Biochemist: The target is an ABM domain-containing protein from Mycoplasmatota: MIFVKATTYVINPEKMKPFLDYLYVLTKKTRMLEMNLSFEYGIQEDDKVVLVERWSTEKDCQDYLRNPEFKEEIETLEKMSKKVINLYQFTTIK

The starting binder is a nanobody, numbered sequentially along its chain: EVQLVESGGGLVQPGGSLRLSCTTSTSLDNVSYMGWYRQAPGKQRELVASIINSYYKSYADSMKGRFTISRDNARNTVFLEMNNLTTEDTAVYYCNALVRLSPNESRFYWGQGTQVTVSS

The predicted pose of the binder on its target:
């Protein structure tokens, strides 16, 4: 069983480049964590970035969000956004 | 192999200042991220300051207003200027960089660390 989380970031056009530069670094750092199974994003509808994450457990994702280093970086991404939407999250069966 | 070399550590009195340097063996054009971390005895390594490319700077809350990160691309060097130091700033300071090795490959590298000791 693994934890899956998907987030949409709605971005002003002038913030897209800095947002993607920041998210690239966050992606590389996050993928170094053993409990992170995947961390992938793409552009949707020219003004949205969808991030899909897979974690060994929901607790591992929560611990990541409480880590001071990653917490600040995620907050910075959210501040670059007009809106942050939790698309879905769930723990897989089997 | 890419190498990072920290320098500028040493002994300083409370209220003093130090400037740490992290020199890379590759052009900073290939470095998308540089972070300064520190580890005090018996504590976990913590992020102090970071710079993404040449302009997205971030600082840990306790360092804001006292520490400044900057890049000198001509010298392949990233600096950490530390002011108003206290004994709580005593630690080994490490630099960490995300280096582009090819269009599709980047890796993290760590320096060996430089000791900063703040005592009267």
């Amino acid at each position: 069983m693994i934890f899956v989380k998907a987030t949409t970031y709605v971005i002003n056009p002038e913030k897209m480049k800095p947002f993607l530069d920041y998210l690239y670094v966050l992606t590389k750092k996050t993928r170094m964590l053993e409990m992170n199974l995947s961390f992938e994003y793409g552009i949707q509808e020219d003004d949205k970035v969808v991030l899909v994450e897979r974690w060994s457990t929901e607790k591992d994702c929560q611990d990541y969000l409480r880590n001071p280093e990653f917490k600040e970086e995620i907050e910075t991404l959210e501040k670059m956004s007009k809106k942050v939407i939790n698309l879905y999250q769930f723990t897989t069966i089997k | 192999e890419v190498q990072l070399v920290e320098s500028g550590g040493g002994l300083v009195q409370p209220g003093g200042s130090l400037r740490l340097s992290c020199t890379t063996s590759t052009s900073l054009d290939n470095v998308s991220y540089m972070g300064w971390y520190r580890q005090a005895p018996g504590k976990q390594r913590e992020l102090v300051a970071s710079i993404i490319n040449s302009y997205y700077k971030s600082y840990a809350d306790s360092m804001k207003g006292r520490f400044t990160i900057s890049r000198d691309n001509a010298r392949n060097t990233v600096f950490l200027e530390m002011n108003n130091l206290t004994t709580e700033d005593t630690a080994v300071y490490y630099c960490n960089a995300l280096v582009r090795l090819s269009p599709n490959e980047s890796r993290f590298y760590w320096g060996q660390g430089t000791q900063v000791t703040v005592s009267s």

How does it sit?

Structural biologist: All structures and outcomes here come from computation, not experiment. The nanobody lies against a mostly helical surface. Its CDR1 residue Tyr33 rests on the target's Val25 and Lys29, while Ile52 and Tyr56 in CDR2 together cover Pro18, Tyr22 and Val25. CDR3 reaches Tyr24, Lys28, Lys29 and Met32, and framework residues Tyr37 and Leu47 meet Glu69 in a target loop.

Biochemist: The binder's Leu98, in CDR3, lies against the target's Lys28. What is the predicted effect on binding of mutating leucine 98 to glutamine?

Structural biologist: Decline, and a steep one. The candidate has no reliable pose. A polar amide probably substitutes poorly for leucine against lysine's hydrocarbon stem.

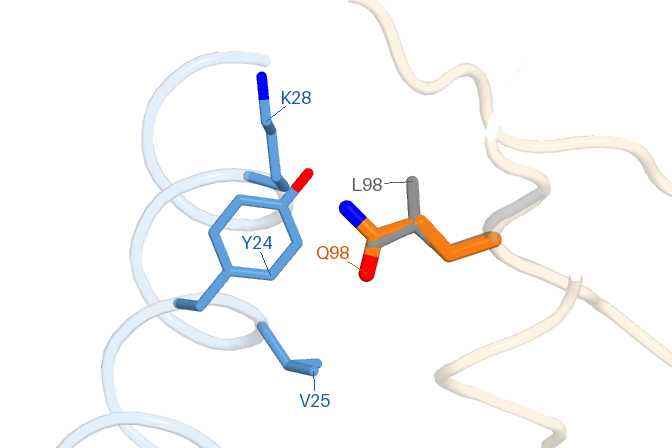
Leucine 98 to glutamine, overlaid on the earlier pose near Tyr24, Val25 and Lys28, with the old side chain gray, the new one orange and target residues blue. In every panel, a dashed line is a polar contact in that particular model; only those that persist from model to model count as bonds in the text.

Biochemist: Asn53 in CDR2 only grazes the target's Asp21. Does asparagine 53 to arginine sacrifice predicted binding strength?

Structural biologist: No, strength is preserved. Arginine also just grazes Asp21, forming no salt bridge, so the starting design remains the current lead.

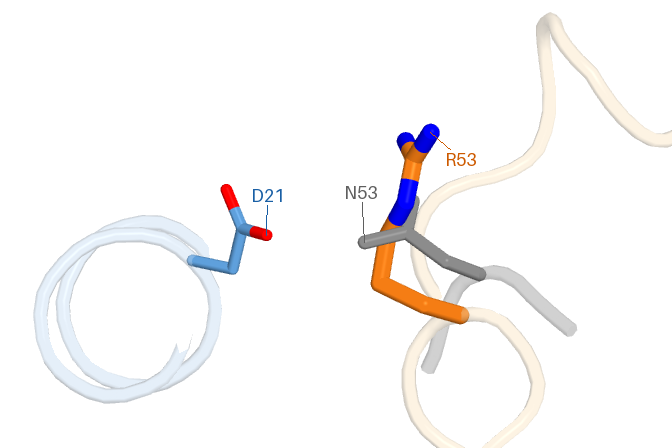
Asparagine 53 to arginine, beside the target's Asp21.

Biochemist: Tyr59 in CDR2 brushes the target's Glu72. Suppose we had tyrosine 59 to methionine. Would the modelled binder be poorer?

Structural biologist: No, about as good as before. Methionine makes the same glancing contact, suggesting the ring contributes little.

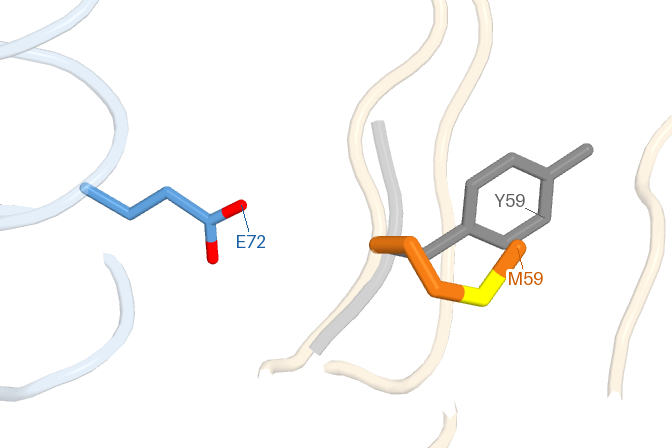
Tyrosine 59 to methionine, beside the target's Glu72.

Biochemist: Tyr33 rests on the target's Val25 and Lys29, hydrogen-bonding to the latter. Does tyrosine 33 to phenylalanine raise, lower or preserve predicted binding?

Structural biologist: It preserves it. The ring keeps its packing without that bond. Elsewhere, the binder's Tyr37 loses its hydrogen bond to Glu69, while Arg45 gains a salt bridge there, perhaps compensating. The current lead stands.

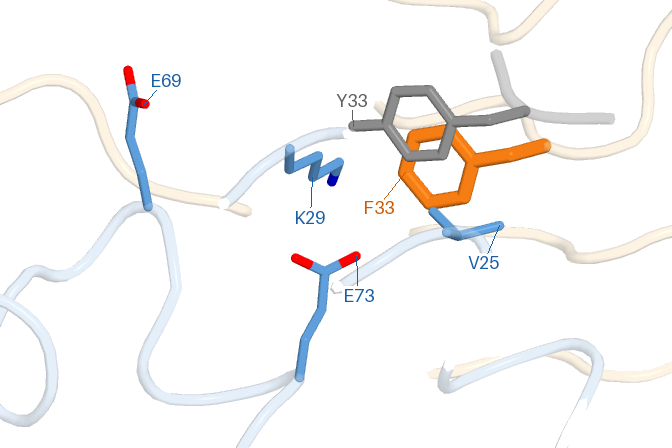
Tyrosine 33 to phenylalanine, with the target's Val25, Lys29, Glu69 and Glu73.

Biochemist: Back to Leu98, against the target's Lys28. What verdict describes the expected binding consequence of leucine 98 to isoleucine?

Structural biologist: Decline, a large one, with no dependable pose. Isoleucine is hydrophobic too, but branches nearer the backbone. Since glutamine also fares badly, I infer that leucine's shape matters along with its greasiness.

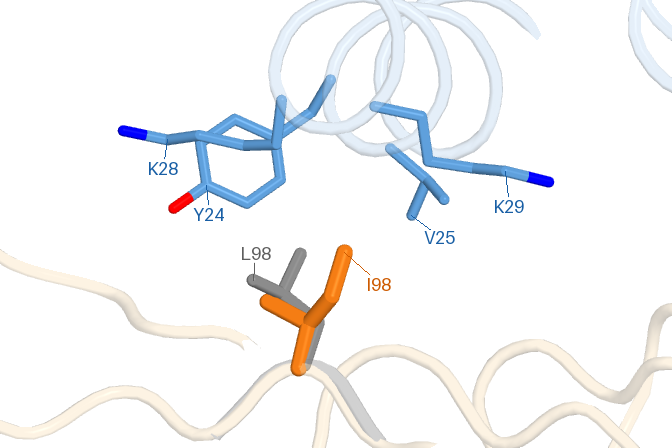
Leucine 98 to isoleucine, overlaid on the earlier pose near the target's Tyr24, Val25, Lys28 and Lys29.

Biochemist: Tyr55 in CDR2 skims the target's Asp21. Does tyrosine 55 to phenylalanine cost any computed strength?

Structural biologist: No, it holds about level. Phenylalanine has no lasting target contact, and the binder's Tyr33 stops packing on Lys29. The hydroxyl at 55 seems dispensable, but the mutation isn't kept.

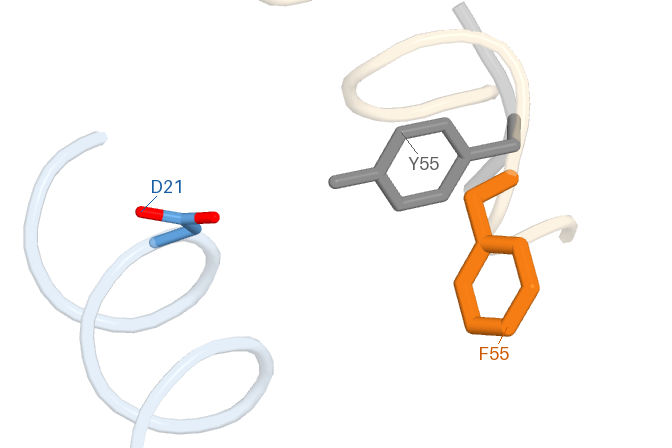
Tyrosine 55 to phenylalanine, near the target's Asp21.

Biochemist: Ile52 sits on the target's Tyr22 and Val25. With isoleucine 52 to threonine, would we expect a poorer binder?

Structural biologist: No, a better one, and it becomes the current lead. Threonine lies against Asp21 and Tyr22, where a smaller, partly polar side chain may fit better. The binder's Tyr33 trades Lys29 for packing and a hydrogen bond with Glu73; Gln44 meets Pro68, and Tyr37 loses its bond to Glu69. The benefit could come from this wider resettling.

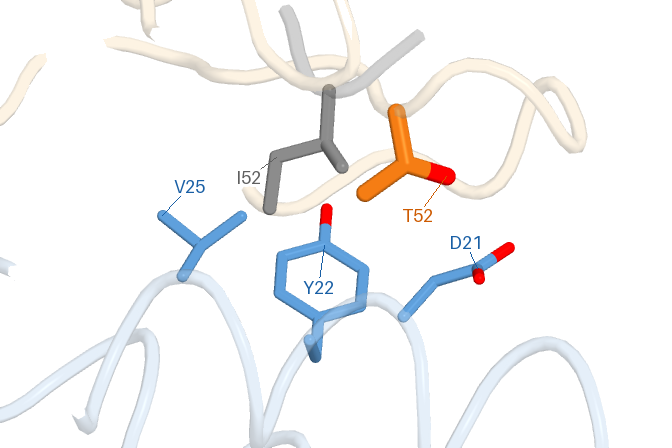
Isoleucine 52 to threonine, with the target's Asp21, Tyr22 and Val25.

Biochemist: With Thr52 in place, Asn53 still grazes the target's Asp21. Does asparagine 53 to arginine now raise, lower or preserve modelled binding?

Structural biologist: It lowers it. Arginine makes no sustained target contact. In neither setting does it pair with Asp21, though the contacts don't explain why it hurts only here.

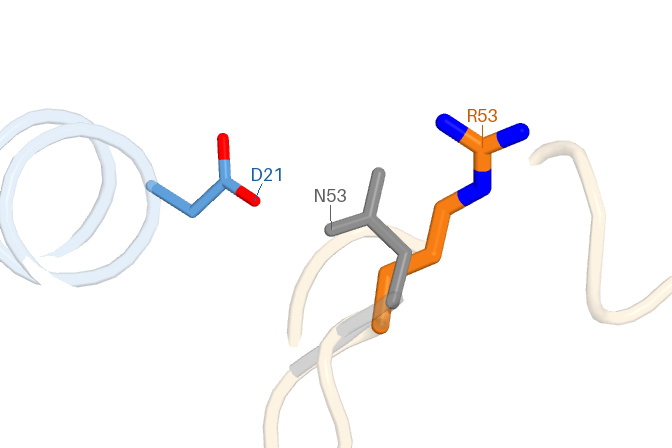
Asparagine 53 to arginine in the Thr52 design, near the target's Asp21.

Biochemist: Ser50 in CDR2 hydrogen-bonds to the target's Tyr22 and Glu73. Give me a word for the predicted effect of serine 50 to proline.

Structural biologist: Decline. Proline touches Tyr22 but lacks a hydroxyl to make those bonds, which is the likely cost. The binder's Tyr33 also loses its packing on Glu73, and Ser58 its packing on Tyr22.

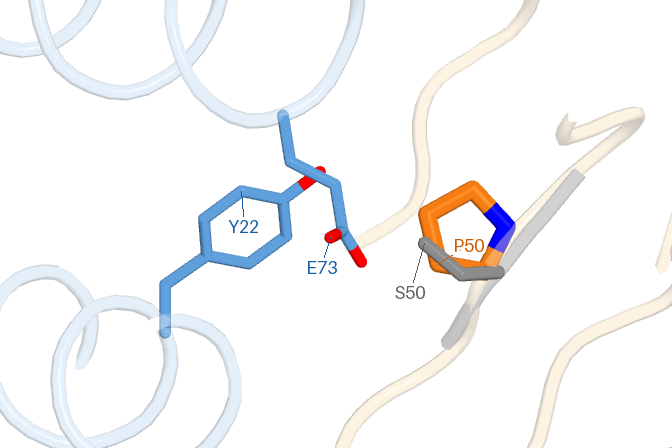
Serine 50 to proline, with the target's Tyr22 and Glu73.

Biochemist: Ser54 in CDR2 hydrogen-bonds to the target's Asp21. Does serine 54 to arginine sacrifice expected strength?

Structural biologist: Yes, heavily, and no convincing pose emerges. Although its charge complements aspartate, arginine is probably too long for a spot that serine fits closely.

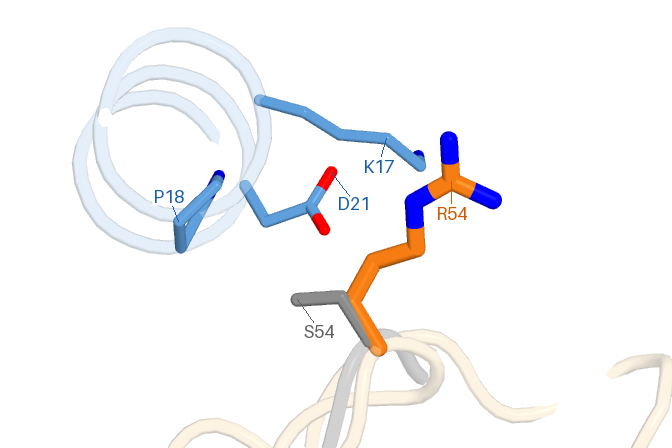
Serine 54 to arginine, overlaid on the earlier pose near the target's Lys17, Pro18 and Asp21.

Biochemist: Tyr56 covers the target's Pro18, Tyr22, Thr76 and Met80. Suppose we had tyrosine 56 to methionine. Is the predicted binder poorer?

Structural biologist: Yes, poorer. Methionine keeps Pro18, Tyr22 and Met80 but loses Thr76. A flexible chain presumably fills this largely hydrophobic patch less well than a broad ring.

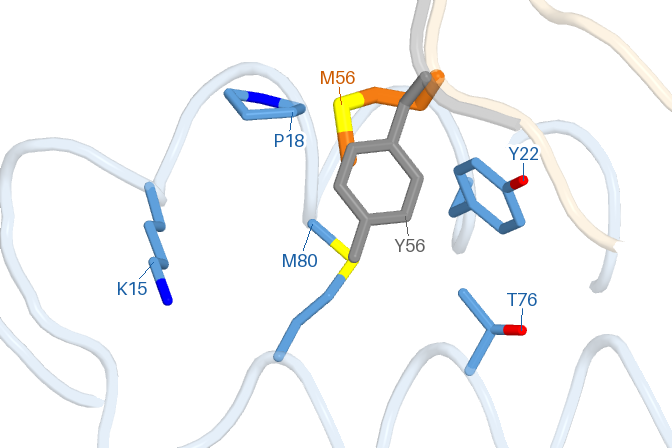
Tyrosine 56 to methionine, among the target's Lys15, Pro18, Tyr22, Thr76 and Met80.

Biochemist: Ser106 in CDR3 hydrogen-bonds to the target's Tyr24. Is binding predicted to rise, fall or hold with serine 106 to tryptophan?

Structural biologist: To fall sharply. Tryptophan packs against Tyr24 without that bond, and the binder's Ser50 loses its bond to Glu73. The bulk may disturb how the nanobody seats.

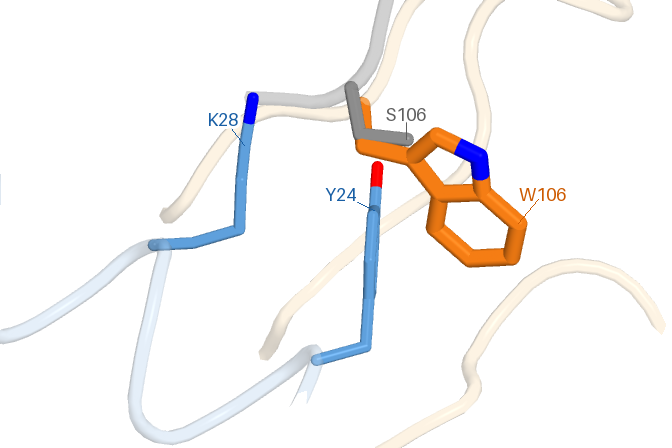
Serine 106 to tryptophan, with the target's Tyr24 and Lys28.

Biochemist: Lys57 in CDR2 has only slight contact with the target's Tyr22. What does lysine 57 to proline do to computed binding?

Structural biologist: Improvement, so this candidate is now the current lead. Proline itself hardly touches Tyr22, but other binder residues gain: Ser50 makes a backbone hydrogen bond to Tyr22, Tyr56 reaches Lys15, and Ser58 packs against Thr76. Proline may steady CDR2 in a useful shape.

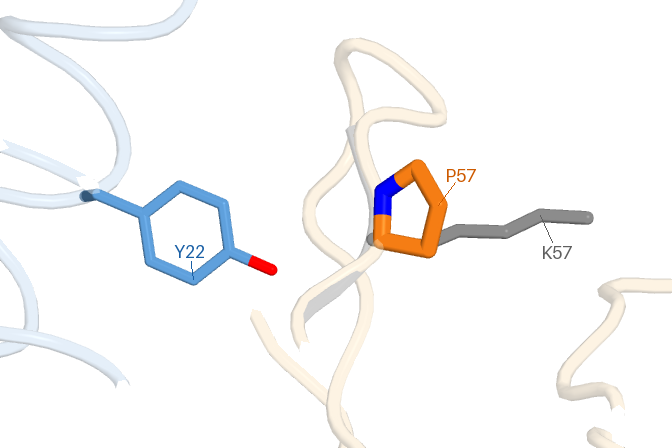
Lysine 57 to proline, near the target's Tyr22.

Biochemist: Ser106 still bonds to the target's Tyr24. Does serine 106 to phenylalanine give up predicted strength?

Structural biologist: Yes, it does. The ring lies against Tyr24, and the binder's Ser54 loses its packing on Pro18. As with tryptophan, aromatic contact apparently cannot replace a small hydrogen-bonding residue.

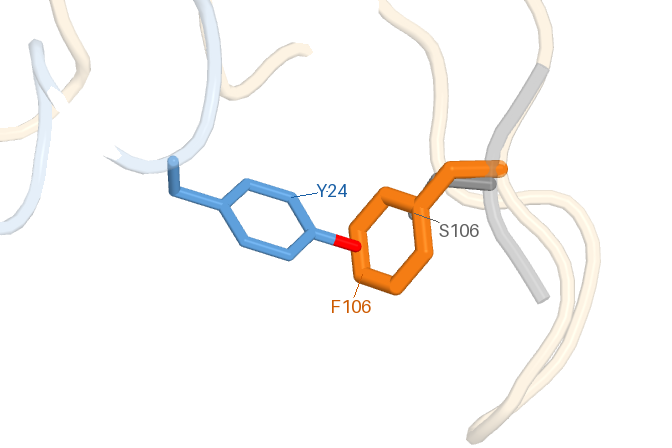
Serine 106 to phenylalanine, beside the target's Tyr24.

Biochemist: Tyr33 now lies on the target's Val25 and Glu73, hydrogen-bonding to the latter. Would tyrosine 33 to serine make a poorer binder in the predictions?

Structural biologist: Yes, far poorer. Serine keeps only Val25. The binder's Ser50 loses its bonds to Tyr22, and Tyr56 leaves Lys15, although Ser32 gains contact with Tyr24 and Ser58 a bond to Tyr22. Phenylalanine is tolerated in the starting design, so the missing ring is the likelier cause.

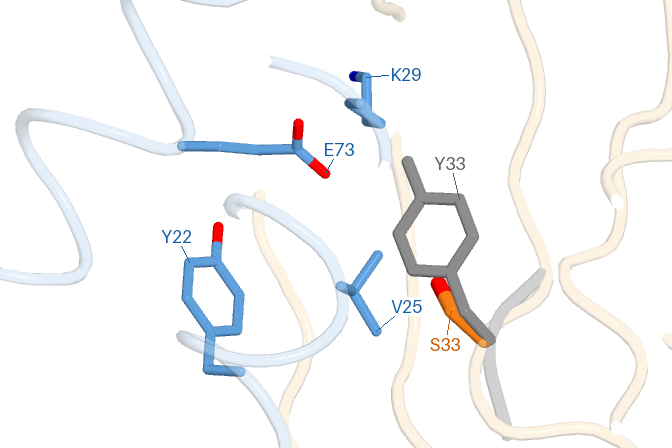
Tyrosine 33 to serine, with the target's Tyr22, Val25, Lys29 and Glu73.

Biochemist: Ser58 in CDR2 touches the target's Tyr22 and Thr76, hydrogen-bonding to both, with a backbone bond in Tyr22's case. Does serine 58 to valine raise, lower or preserve expected binding?

Structural biologist: It raises it, giving a new current lead. Valine gives up those bonds but nestles among Tyr22, Glu72, Glu73 and Thr76, probably suiting the ring and the side chains' carbon portions. The binder's Tyr33 gains packing on Tyr22, and Asp61 no longer sits close to the like-charged Glu72.

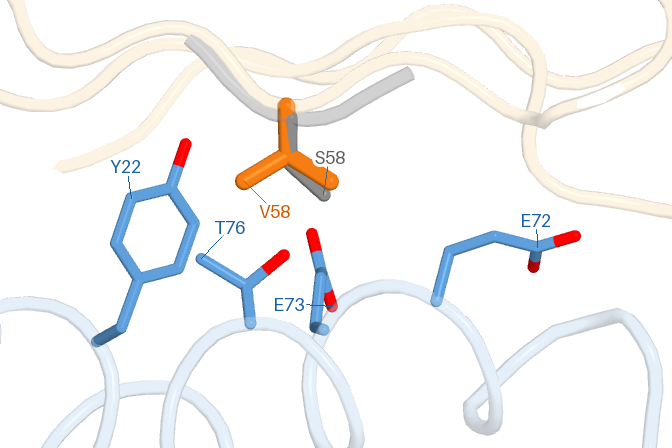
Serine 58 to valine, among the target's Tyr22, Glu72, Glu73 and Thr76.

Biochemist: Tyr56 covers the target's Pro18, Tyr22 and Met80, with a backbone hydrogen bond to Tyr22. What word sums up the predicted effect of tyrosine 56 to serine?

Structural biologist: Decline, and a severe one. Serine merely brushes Pro18. The binder's Ser50 loses a hydrogen bond to Tyr22, and Val58 its packing on Glu73. Together with methionine, this suggests the patch needs a large ring.

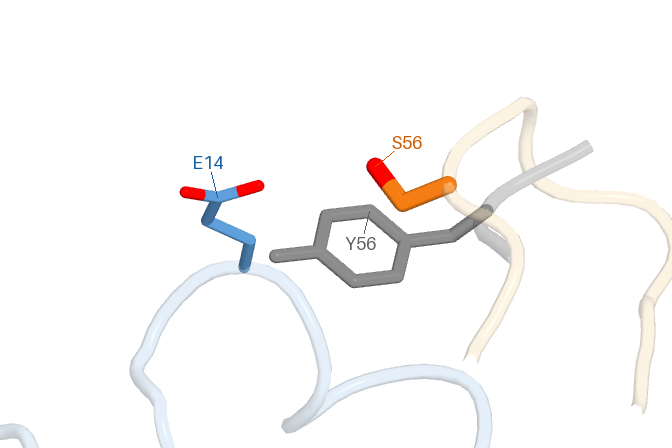
Tyrosine 56 to serine, with the old binder overlaid on the new pose and the target's Glu14 drawn.

Biochemist: Which design comes out best overall?

Structural biologist: The one carrying isoleucine 52 to threonine, lysine 57 to proline and serine 58 to valine. It is predicted to bind far better than the start, with a confidently modelled interface.

Its sequence is: EVQLVESGGGLVQPGGSLRLSCTTSTSLDNVSYMGWYRQAPGKQRELVASITNSYYPVYADSMKGRFTISRDNARNTVFLEMNNLTTEDTAVYYCNALVRLSPNESRFYWGQGTQVTVSS

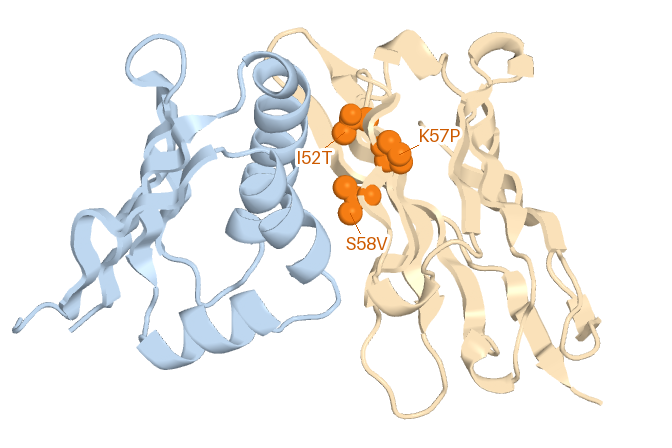
The whole final complex, with the target pale blue, the binder pale orange and the side chains that differ from the start as orange spheres.

Biochemist: So what does this target want from a binder?

Structural biologist: The predictions favor close packing around its Tyr22, with aromatic rings at binder positions 33 and 56, threonine at 52 and valine at 58, backed by proline at 57. They favor small hydrogen-bonding serines at 50, facing Tyr22 and Glu73, and at 54, facing Asp21. Serine also beats aromatics at 106, although its bond to Tyr24 isn't evident in the final model.

Leucine is preferred at 98, which ends up against Tyr24 and Val25. The binder's Phe108 and its framework contacts around Pro68 and Glu69 extend the interface but are untested, while 55 and 59 appear tolerant. The predictions argue against stripping the rings from 33 or 56, putting proline at 50, replacing Leu98 even with isoleucine, adding bulk at 106, or placing arginine at 53 or 54 just because Asp21 is nearby.